The starting design is an antibody Fv against a YCII-related domain-containing protein from Alphaproteobacteria. Nothing here is measured: every structure and outcome is a computed prediction.

Target sequence: MPMFAFICRDGGDKSEARRTHLIEHLRYVESIVDHMVVGGPCPPTAPFDLRQFEASLMVYKAETMSQARELLENDPYYKNKIWDSVETLLFNPVAGTYIGGTTWDIVDGQMIRKANAQTAE

Starting design: VH: DVQLQESGPGLVKPSQSLSLTCSVTGYSDISRDIWSWIRQFPGNKLEWMGYIFQFGYISFNPSLKSRFSITRDTSKNQFFLKLNSVTTEDTATYYCTRFALKDSAFDFWGQGTSVTVSS VL: DIQLTQTTSSLSASLGDRVTISCRASQDIKKYLNWYQQKPDGTVKLLIYYASKLYSGVPSRFTASGSGRDYSLAISNLEQEDIATYFCQQALYTPFTFGGGTKLEIK

Predicted complex (target, then binder):
């Protein structure tokens, strides 16, 4: 199943709006979590401050872009205009702890695709 | 059987800081839930003060501005209120609570602790 | 901020009566409205969540309804233990807010 990454940027200080709508947002995420690969808020890197957020990374699995976009647009953070802009990427995860390591093995010096590399497609 | 118990001084002088502890028993790990402080003024008005959630995320009533903080110690299953620069208007009964996300409600309450701010 | 108004601050009723307590929100709260009971000793318990859902262990003589801005709690077959103050509370978004309370006395 295709994976769609949305980089959702606040475009300014939305800290109060994020706090106001957090519970709504969490209820929504629970309702659709089976479609969510990973999601969360993104703190700024300059200055580095883990207690502030300037974006969210939302990664869904869906059959189509239209279905993935619907998942994003029903989020209270989207509906309340906390996210000022959205960048969309089709995403193919090939390595990381969230997918159990790599989608390949090294056998006799050759890279071989793992039989269960379904999440990498 | 989850139980919440408030503790701390019952009397605080104006301009000082109020510190309260909520001890949680019958619950394995408070870092996984939403824990809150609610106070009740003389005359029965209830005010939600704020909560702490996963990764230390905090939300708070804007009426408290920078005076309020909430922290936790997961090794002791405790969370804490600190309210700076108190006045007599902070005289209230203070409750610690859990906000259950699924129910969207405060389902566990402590017994409440009375705090008087007086010279 | 969302304001909740309980216009009746106190009411008096007899054992076995049915009473209704109203709560009006300043805006649509999409059924994120809860009811709490506070006993005279100060203990607080959740009764109803999401406008009408009965919390575990709460007697079925407590019922509630509402949508939009208008919500109500009904107590049937009043018992002595129902002497309390009843608060509504909204959970749509923060700051979470409470109604002013309705004190119930049994005459």
């Amino acid at each position: 199943m295709p994976m769609f990454a949305f980089i959702c940027r606040d475009g300014g200080d939305k800290s109060e709006a994020r706090r106001t709508h957090l519970i709504e947002h969490l209820r929504y995420v629970e309702s659709i979590v089976d479609h969510m690969v990973v999601g969360g808020p993104c703190p700024p890197t300059a200055p580095f401050d883990l207690r502030q957020f300037e974006a969210s990374l939302m990664v869904y699995k869906a059959e189509t872009m239209s279905q993935a976009r619907e998942l994003l647009e029903n989020d209270p953070y989207y509906k309340n205009k906390i996210w000022d802009s959205v960048e969309t990427l089709l995403f193919n995860p090939v390595a990381g702890t969230y997918i159990g390591g790599t989608t390949w093995d090294i056998v006799d010096g050759q890279m071989i695709r793992k039989a269960n590399a379904q999440t990498a497609e | 059987d989850v139980q919440l118990q408030e503790s701390g001084p019952g009397l605080v002088k104006p301009s000082q800081s109020l510190s309260l502890t909520c001890s949680v028993t019958g619950y394995s790990d408070i870092s996984r839930d939403i824990w809150s402080w609610i106070r009740q003024f003389p005359g029965n008005k209830l005010e939600w003060m704020g909560y702490i959630f996963q990764f230390g995320y905090i939300s708070f009533n804007p009426s408290l501005k920078s005076r309020f903080s909430i922290t936790r110690d997961t090794s002791k299953n405790q969370f804490f209120l600190k309210l700076n620069s108190v006045t007599t208007e902070d005289t209230a009964t203070y409750y610690c609570t859990r906000f259950a996300l699924k129910d969207s409600a405060f389902d566990f309450w402590g017994q409440g602790t009375s705090v008087t701010v007086s010279s | 901020d969302i304001q909740l108004t309980q216009t009746t601050s106190s009411l008096s009723a007899s054992l076995g009566d049915r009473v209704t307590i109203s709560c009006r929100a300043s805006q649509d709260i999409k059924k994120y409205l809860n009811w709490y009971q506070q006993k005279p000793d100060g203990t607080v318990k959740l009764l109803i969540y999401y406008a009408s859902k009965l919390y575990s262990g709460v007697p079925s003589r407590f019922t509630a309804s509402g949508s939009g801005r208008d919500y109500s709690l009904a107590i049937s077959n009043l018992e002595q233990e129902d002497i309390a103050t009843y608060f509504c509370q909204q959970a749509l978004y923060t700051p979470f807010t409470f109604g002013g309370g309705t004190k119930l006395e049994i005459k």

Numbering is sequential along each chain. Binder residues are marked VH or VL, and unmarked residues are the target's.

The Fv sits on a helical stretch of the target. VH Tyr51, Phe53, Phe99 and Leu101 cover a hydrophobic patch formed by the target's Leu22, Ile23 and Leu26. The VL loops lie along Arg19, Thr20, His21 and Arg27.

Problem. VH Ser59, in CDR-H2, rests against Arg19. What does aspartate in its place do?

Solution. The variant ranks lower. The aspartate forms a salt bridge with Arg19 and VL Phe96 meets Ile23, but VH Phe60 loses Arg19. The charge pair may not repay the cost of stripping water from a carboxylate.

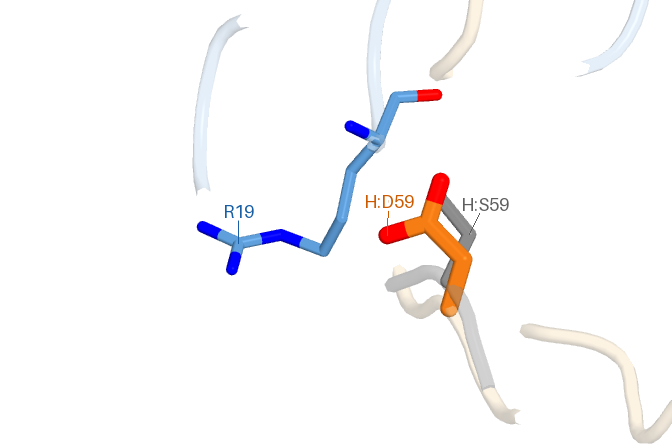
Aspartate in place of VH Ser59 beside Arg19, with the old side chain gray, the new one orange and target residues blue. Throughout, dashed lines are the polar contacts of just the one model drawn; the discussion ignores those that don't recur across predictions.

Problem. VH Tyr57 leans on the target's Phe53, while VL Tyr32 lies against Arg27 and hydrogen-bonds to it. What follows from serine in place of VH Tyr57 and isoleucine in place of VL Tyr32?

Solution. Predicted binding weakens sharply, and the Fv cannot be placed reliably. Losing aromatic surface is a plausible cause, though either swap could be responsible.

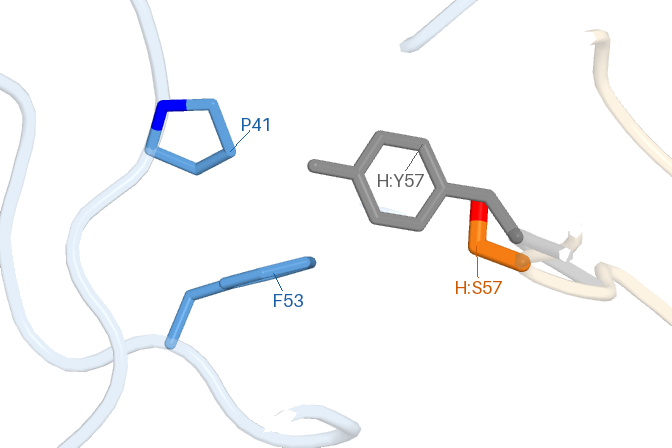
Serine in place of VH Tyr57, overlaid on the earlier pose, with target Pro41 and Phe53.

Problem. Now tryptophan replaces both VH Tyr57, next to the target's Phe53, and VH Ser104, which hydrogen-bonds to Arg27. How does this compare?

Solution. It ranks far lower, with no trustworthy binding geometry. One or both indole rings may be too bulky.

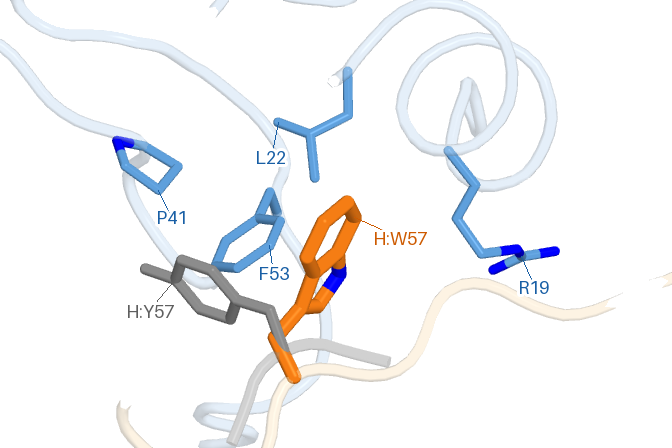
Tryptophan in place of VH Tyr57, overlaid on the earlier pose, with target Arg19, Leu22, Pro41 and Phe53.

Problem. VH Gly56 has no lasting target contact, and VL Tyr93 touches Thr20 and His21. What happens with aspartate in place of the glycine and asparagine in place of the tyrosine?

Solution. The pair is predicted to strengthen binding, and both swaps are kept. VL Asn93 touches Thr20 and Glu24, while VH Asp56 makes no consistent contact. A compact amide may suit this polar surface, but neither swap is tested alone.

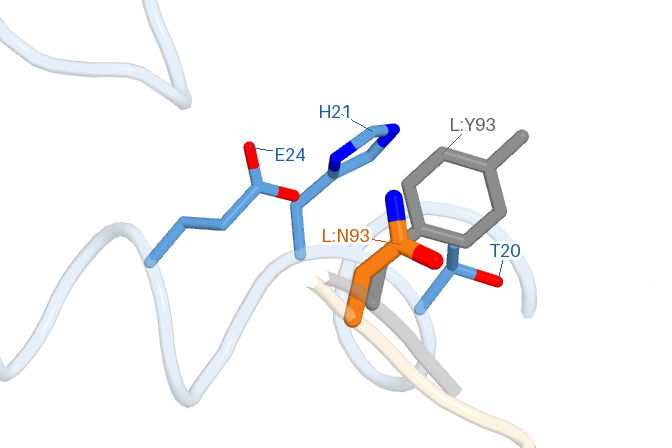
Asparagine in place of VL Tyr93, with Thr20, His21 and Glu24.

Problem. In the best design so far, CDR-H3 offers Arg27 a hydrogen bond through VH Ser104. What does alanine there do?

Solution. This variant ranks higher and is carried forward. The alanine nestles against Arg27, as does VH Leu101, and the arginine trades hydrogen bonds to the backbone of VL Ala91 and Leu92 for the backbone of VH Leu101 and Lys102. VH Phe60 loses contact with Arg19. Removing the hydroxyl apparently lets Arg27 settle against CDR-H3.

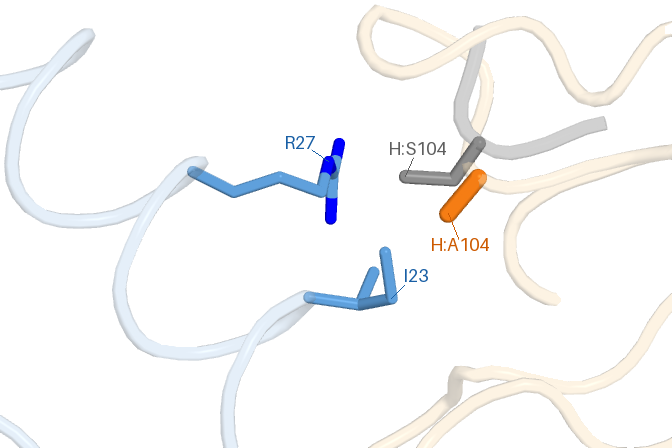
Alanine in place of VH Ser104, with Ile23 and Arg27.

Problem. VL Thr94 hydrogen-bonds to the Arg19 backbone, and its own backbone bonds to that of Thr20. How does serine fare in its place?

Solution. It is predicted to weaken binding. The same hydrogen bonds remain, so the contacts do not explain the drop. Threonine's methyl group may help steady the loop.

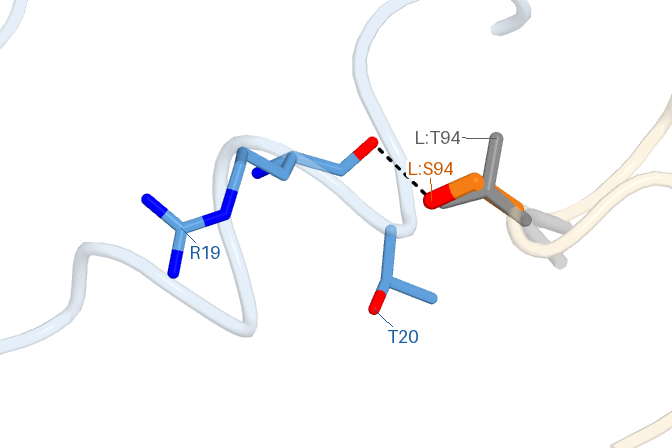
Serine in place of VL Thr94, with Arg19 and Thr20.

Problem. VH Arg32, in CDR-H1, makes no regular contact with the target. What is the effect of glycine there?

Solution. The ranking is essentially unchanged, and arginine stays. Glycine makes no lasting contact either, which suggests the position lies outside the interface.

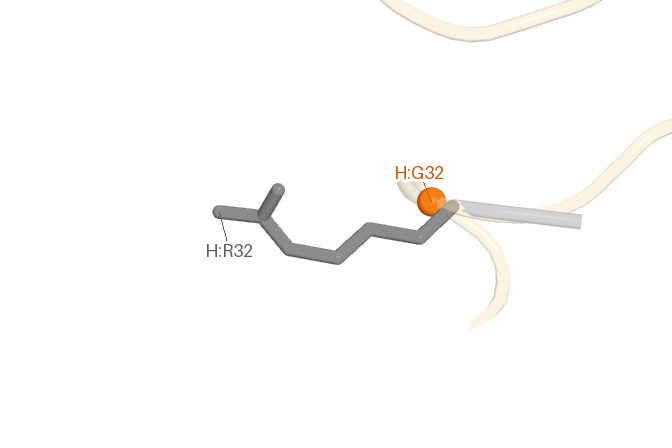
Glycine in place of VH Arg32, with no target residue close enough to show.

Problem. VH Ile58 only grazes Arg19, and VL Tyr50 only grazes Arg27. What comes of threonine in place of the isoleucine and aspartate in place of the tyrosine?

Solution. Predicted binding strengthens, making this the best design so far. VH Thr58 makes a backbone hydrogen bond with Arg19. VL Asp50 forms a salt bridge with Arg27, and VH Asp56 now forms one with Arg51. VL Tyr32 gives up its hydrogen bond to Arg27 and gains contact with Glu24. Better charge matching probably helps, although the swaps cannot be credited separately.

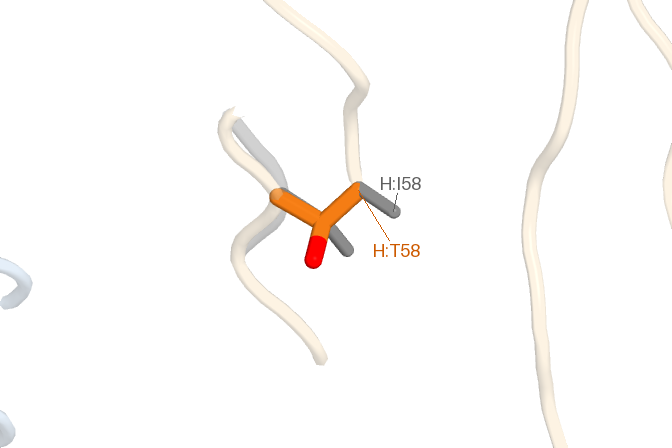
Threonine in place of VH Ile58, with no target residue close enough to show.

Problem. VH Ala104 sits against Arg27, while VL Asn93 touches Thr20 and now hydrogen-bonds to His21. How do tyrosine in place of the alanine and isoleucine in place of the asparagine perform?

Solution. The variant ranks far lower, and its placement is uncertain. Tyrosine may crowd Arg27, as tryptophan may have done earlier, and isoleucine's side chain cannot hydrogen-bond to His21.

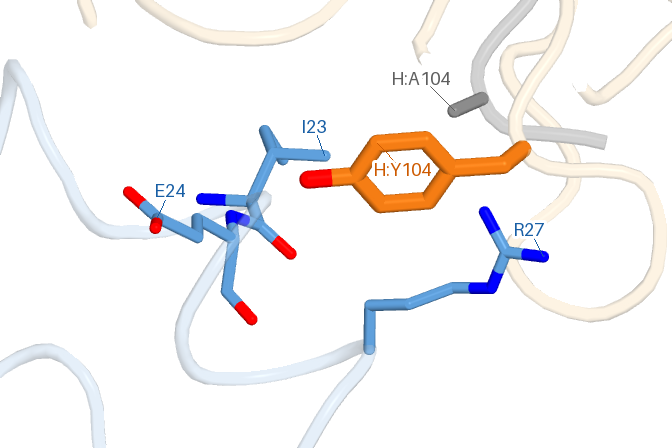
Tyrosine in place of VH Ala104, with Ile23, Glu24 and Arg27.

Problem. VH Leu101 touches Ile23, Leu26, Arg27 and Glu30, with a backbone hydrogen bond to Arg27. VL Thr94 bonds to the backbone of Arg19 and Thr20. What if they become tyrosine and isoleucine, respectively?

Solution. The prediction is much weaker binding, with no dependable arrangement. The ring may not fit the leucine's niche, and isoleucine lacks threonine's hydroxyl. Either could be the cause.

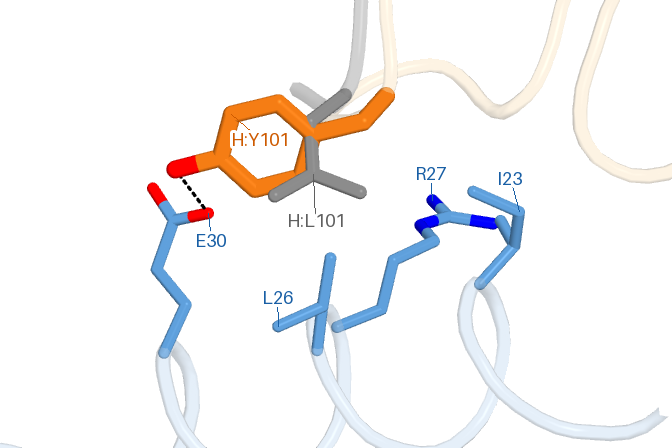
Tyrosine in place of VH Leu101, with Ile23, Leu26, Arg27 and Glu30.

Problem. VH Phe55 has no persistent partner on the target. What does isoleucine in its place do?

Solution. The variant ranks about level, so phenylalanine remains. A backbone hydrogen bond to Arg51 appears but brings no clear gain, perhaps because water serves equally well at the interface's edge.

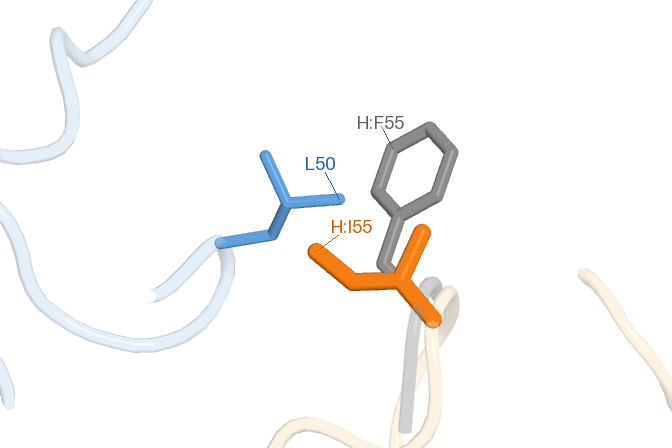
Isoleucine in place of VH Phe55, with target Leu50.

Problem. VH Tyr57 now contacts the target's Arg19, Leu22 and Phe53, and VL Leu92 lies against Glu24. What results from aspartate in place of the tyrosine and proline in place of the leucine?

Solution. The ranking falls steeply, and no convincing complex emerges. Aspartate would put a charge beside hydrophobic side chains, and proline could distort CDR-L3, but their effects cannot be separated.

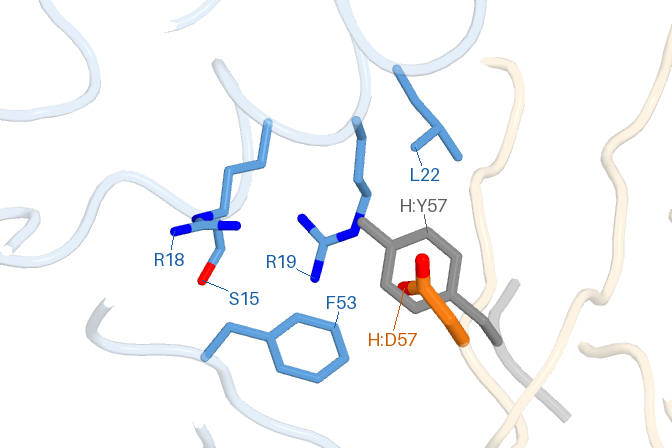
Aspartate in place of VH Tyr57, with target Ser15, Arg18, Arg19, Leu22 and Phe53.

Problem. Consider histidine alone in place of VH Tyr57, amid the target's Arg19, Leu22 and Phe53. How does it rank?

Solution. It ranks lower. Histidine only brushes Arg19 and Leu22 and misses the target's Phe53, while VH Thr58 loses its hydrogen bond to Arg19. Since variants with serine, aspartate or tryptophan here also fall, the site seems to favor tyrosine's particular size and shape.

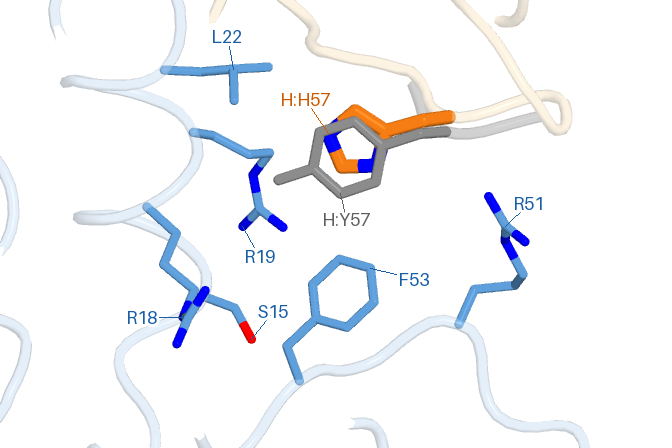
Histidine in place of VH Tyr57, with target residues including Arg19, Leu22, Arg51 and Phe53.

Problem. VL Lys30 forms a salt bridge with Glu24, which VL Leu92 also touches. What about tyrosine in place of the lysine and asparagine in place of the leucine?

Solution. Together they are predicted to weaken binding greatly, leaving the Fv's position unresolved. Glu24 loses both a countercharge and a nonpolar neighbor, and either loss may matter.

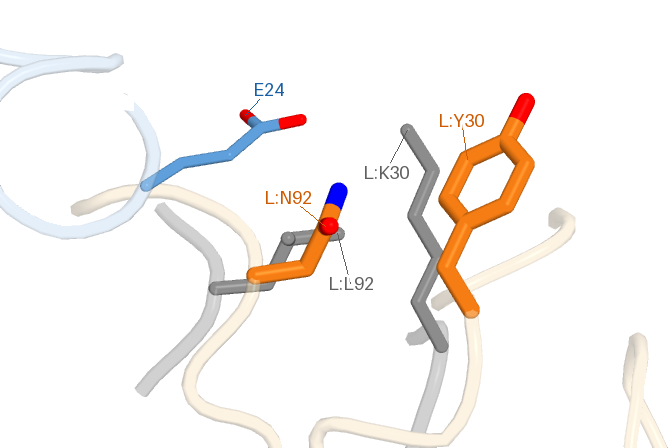
Tyrosine in place of VL Lys30 and asparagine in place of VL Leu92, with Glu24.

Problem. VH Phe53 rests on Leu26, and VL Asp50 pairs with Arg27. What happens with tyrosine in place of each?

Solution. This variant ranks much lower. VH Tyr53 still meets Leu26, but VL Tyr50 scarcely reaches Arg27, and the salt bridge between VH Asp56 and Arg51 also disappears. VL Tyr32 regains its hydrogen bond to Arg27. The lost charge pairs are a likely cause, though the added hydroxyl near Leu26 may contribute.

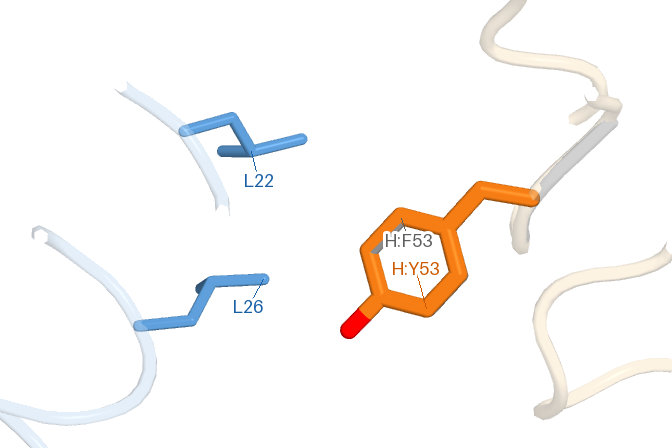
Tyrosine in place of VH Phe53, with Leu22 and Leu26.

The best design overall carries VH Asp56, Thr58 and Ala104 with VL Asp50 and Asn93. It ranks far higher than the start, and its interface is predicted with confidence.

Final design: VH: DVQLQESGPGLVKPSQSLSLTCSVTGYSDISRDIWSWIRQFPGNKLEWMGYIFQFDYTSFNPSLKSRFSITRDTSKNQFFLKLNSVTTEDTATYYCTRFALKDAAFDFWGQGTSVTVSS VL: DIQLTQTTSSLSASLGDRVTISCRASQDIKKYLNWYQQKPDGTVKLLIYDASKLYSGVPSRFTASGSGRDYSLAISNLEQEDIATYFCQQALNTPFTFGGGTKLEIK

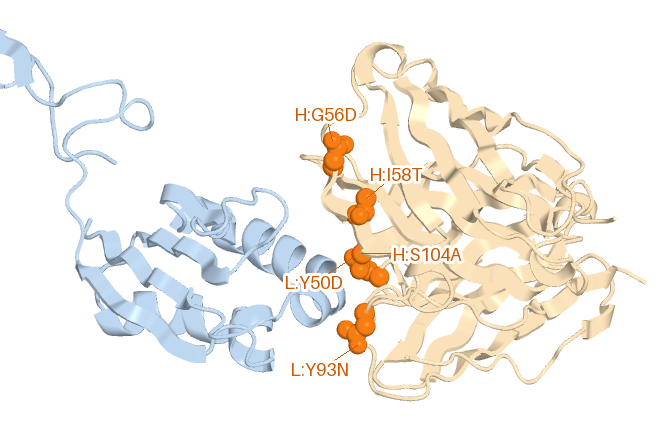
The final complex, with the target pale blue, the binder pale orange and side chains that differ from the start as orange spheres.

For this target, the predictions favor hydrophobic cover over Leu22, Ile23 and Leu26, supplied by VH Phe53, Tyr57, Phe99 and Leu101 and VL Phe96. Around that patch they favor complementary charges: VL Asp50 for Arg27, VH Asp56 for Arg51 and VL Lys30 for Glu24. Arg27 is best served by a small nonpolar side chain at VH 104, with the CDR-H3 backbone and VL Tyr32 close by. The stretch from Arg19 to His21 suits the compact polar VL Asn93 and Thr94, along with the backbone of VH Thr58.

The predictions argue against replacing VH Tyr57, trimming VL Thr94 to serine or putting aspartate at VH 59. Less certainly, since these swaps come in pairs, they disfavor large rings at VH 101 and 104 and stripping away the partners of Glu24 or Arg27.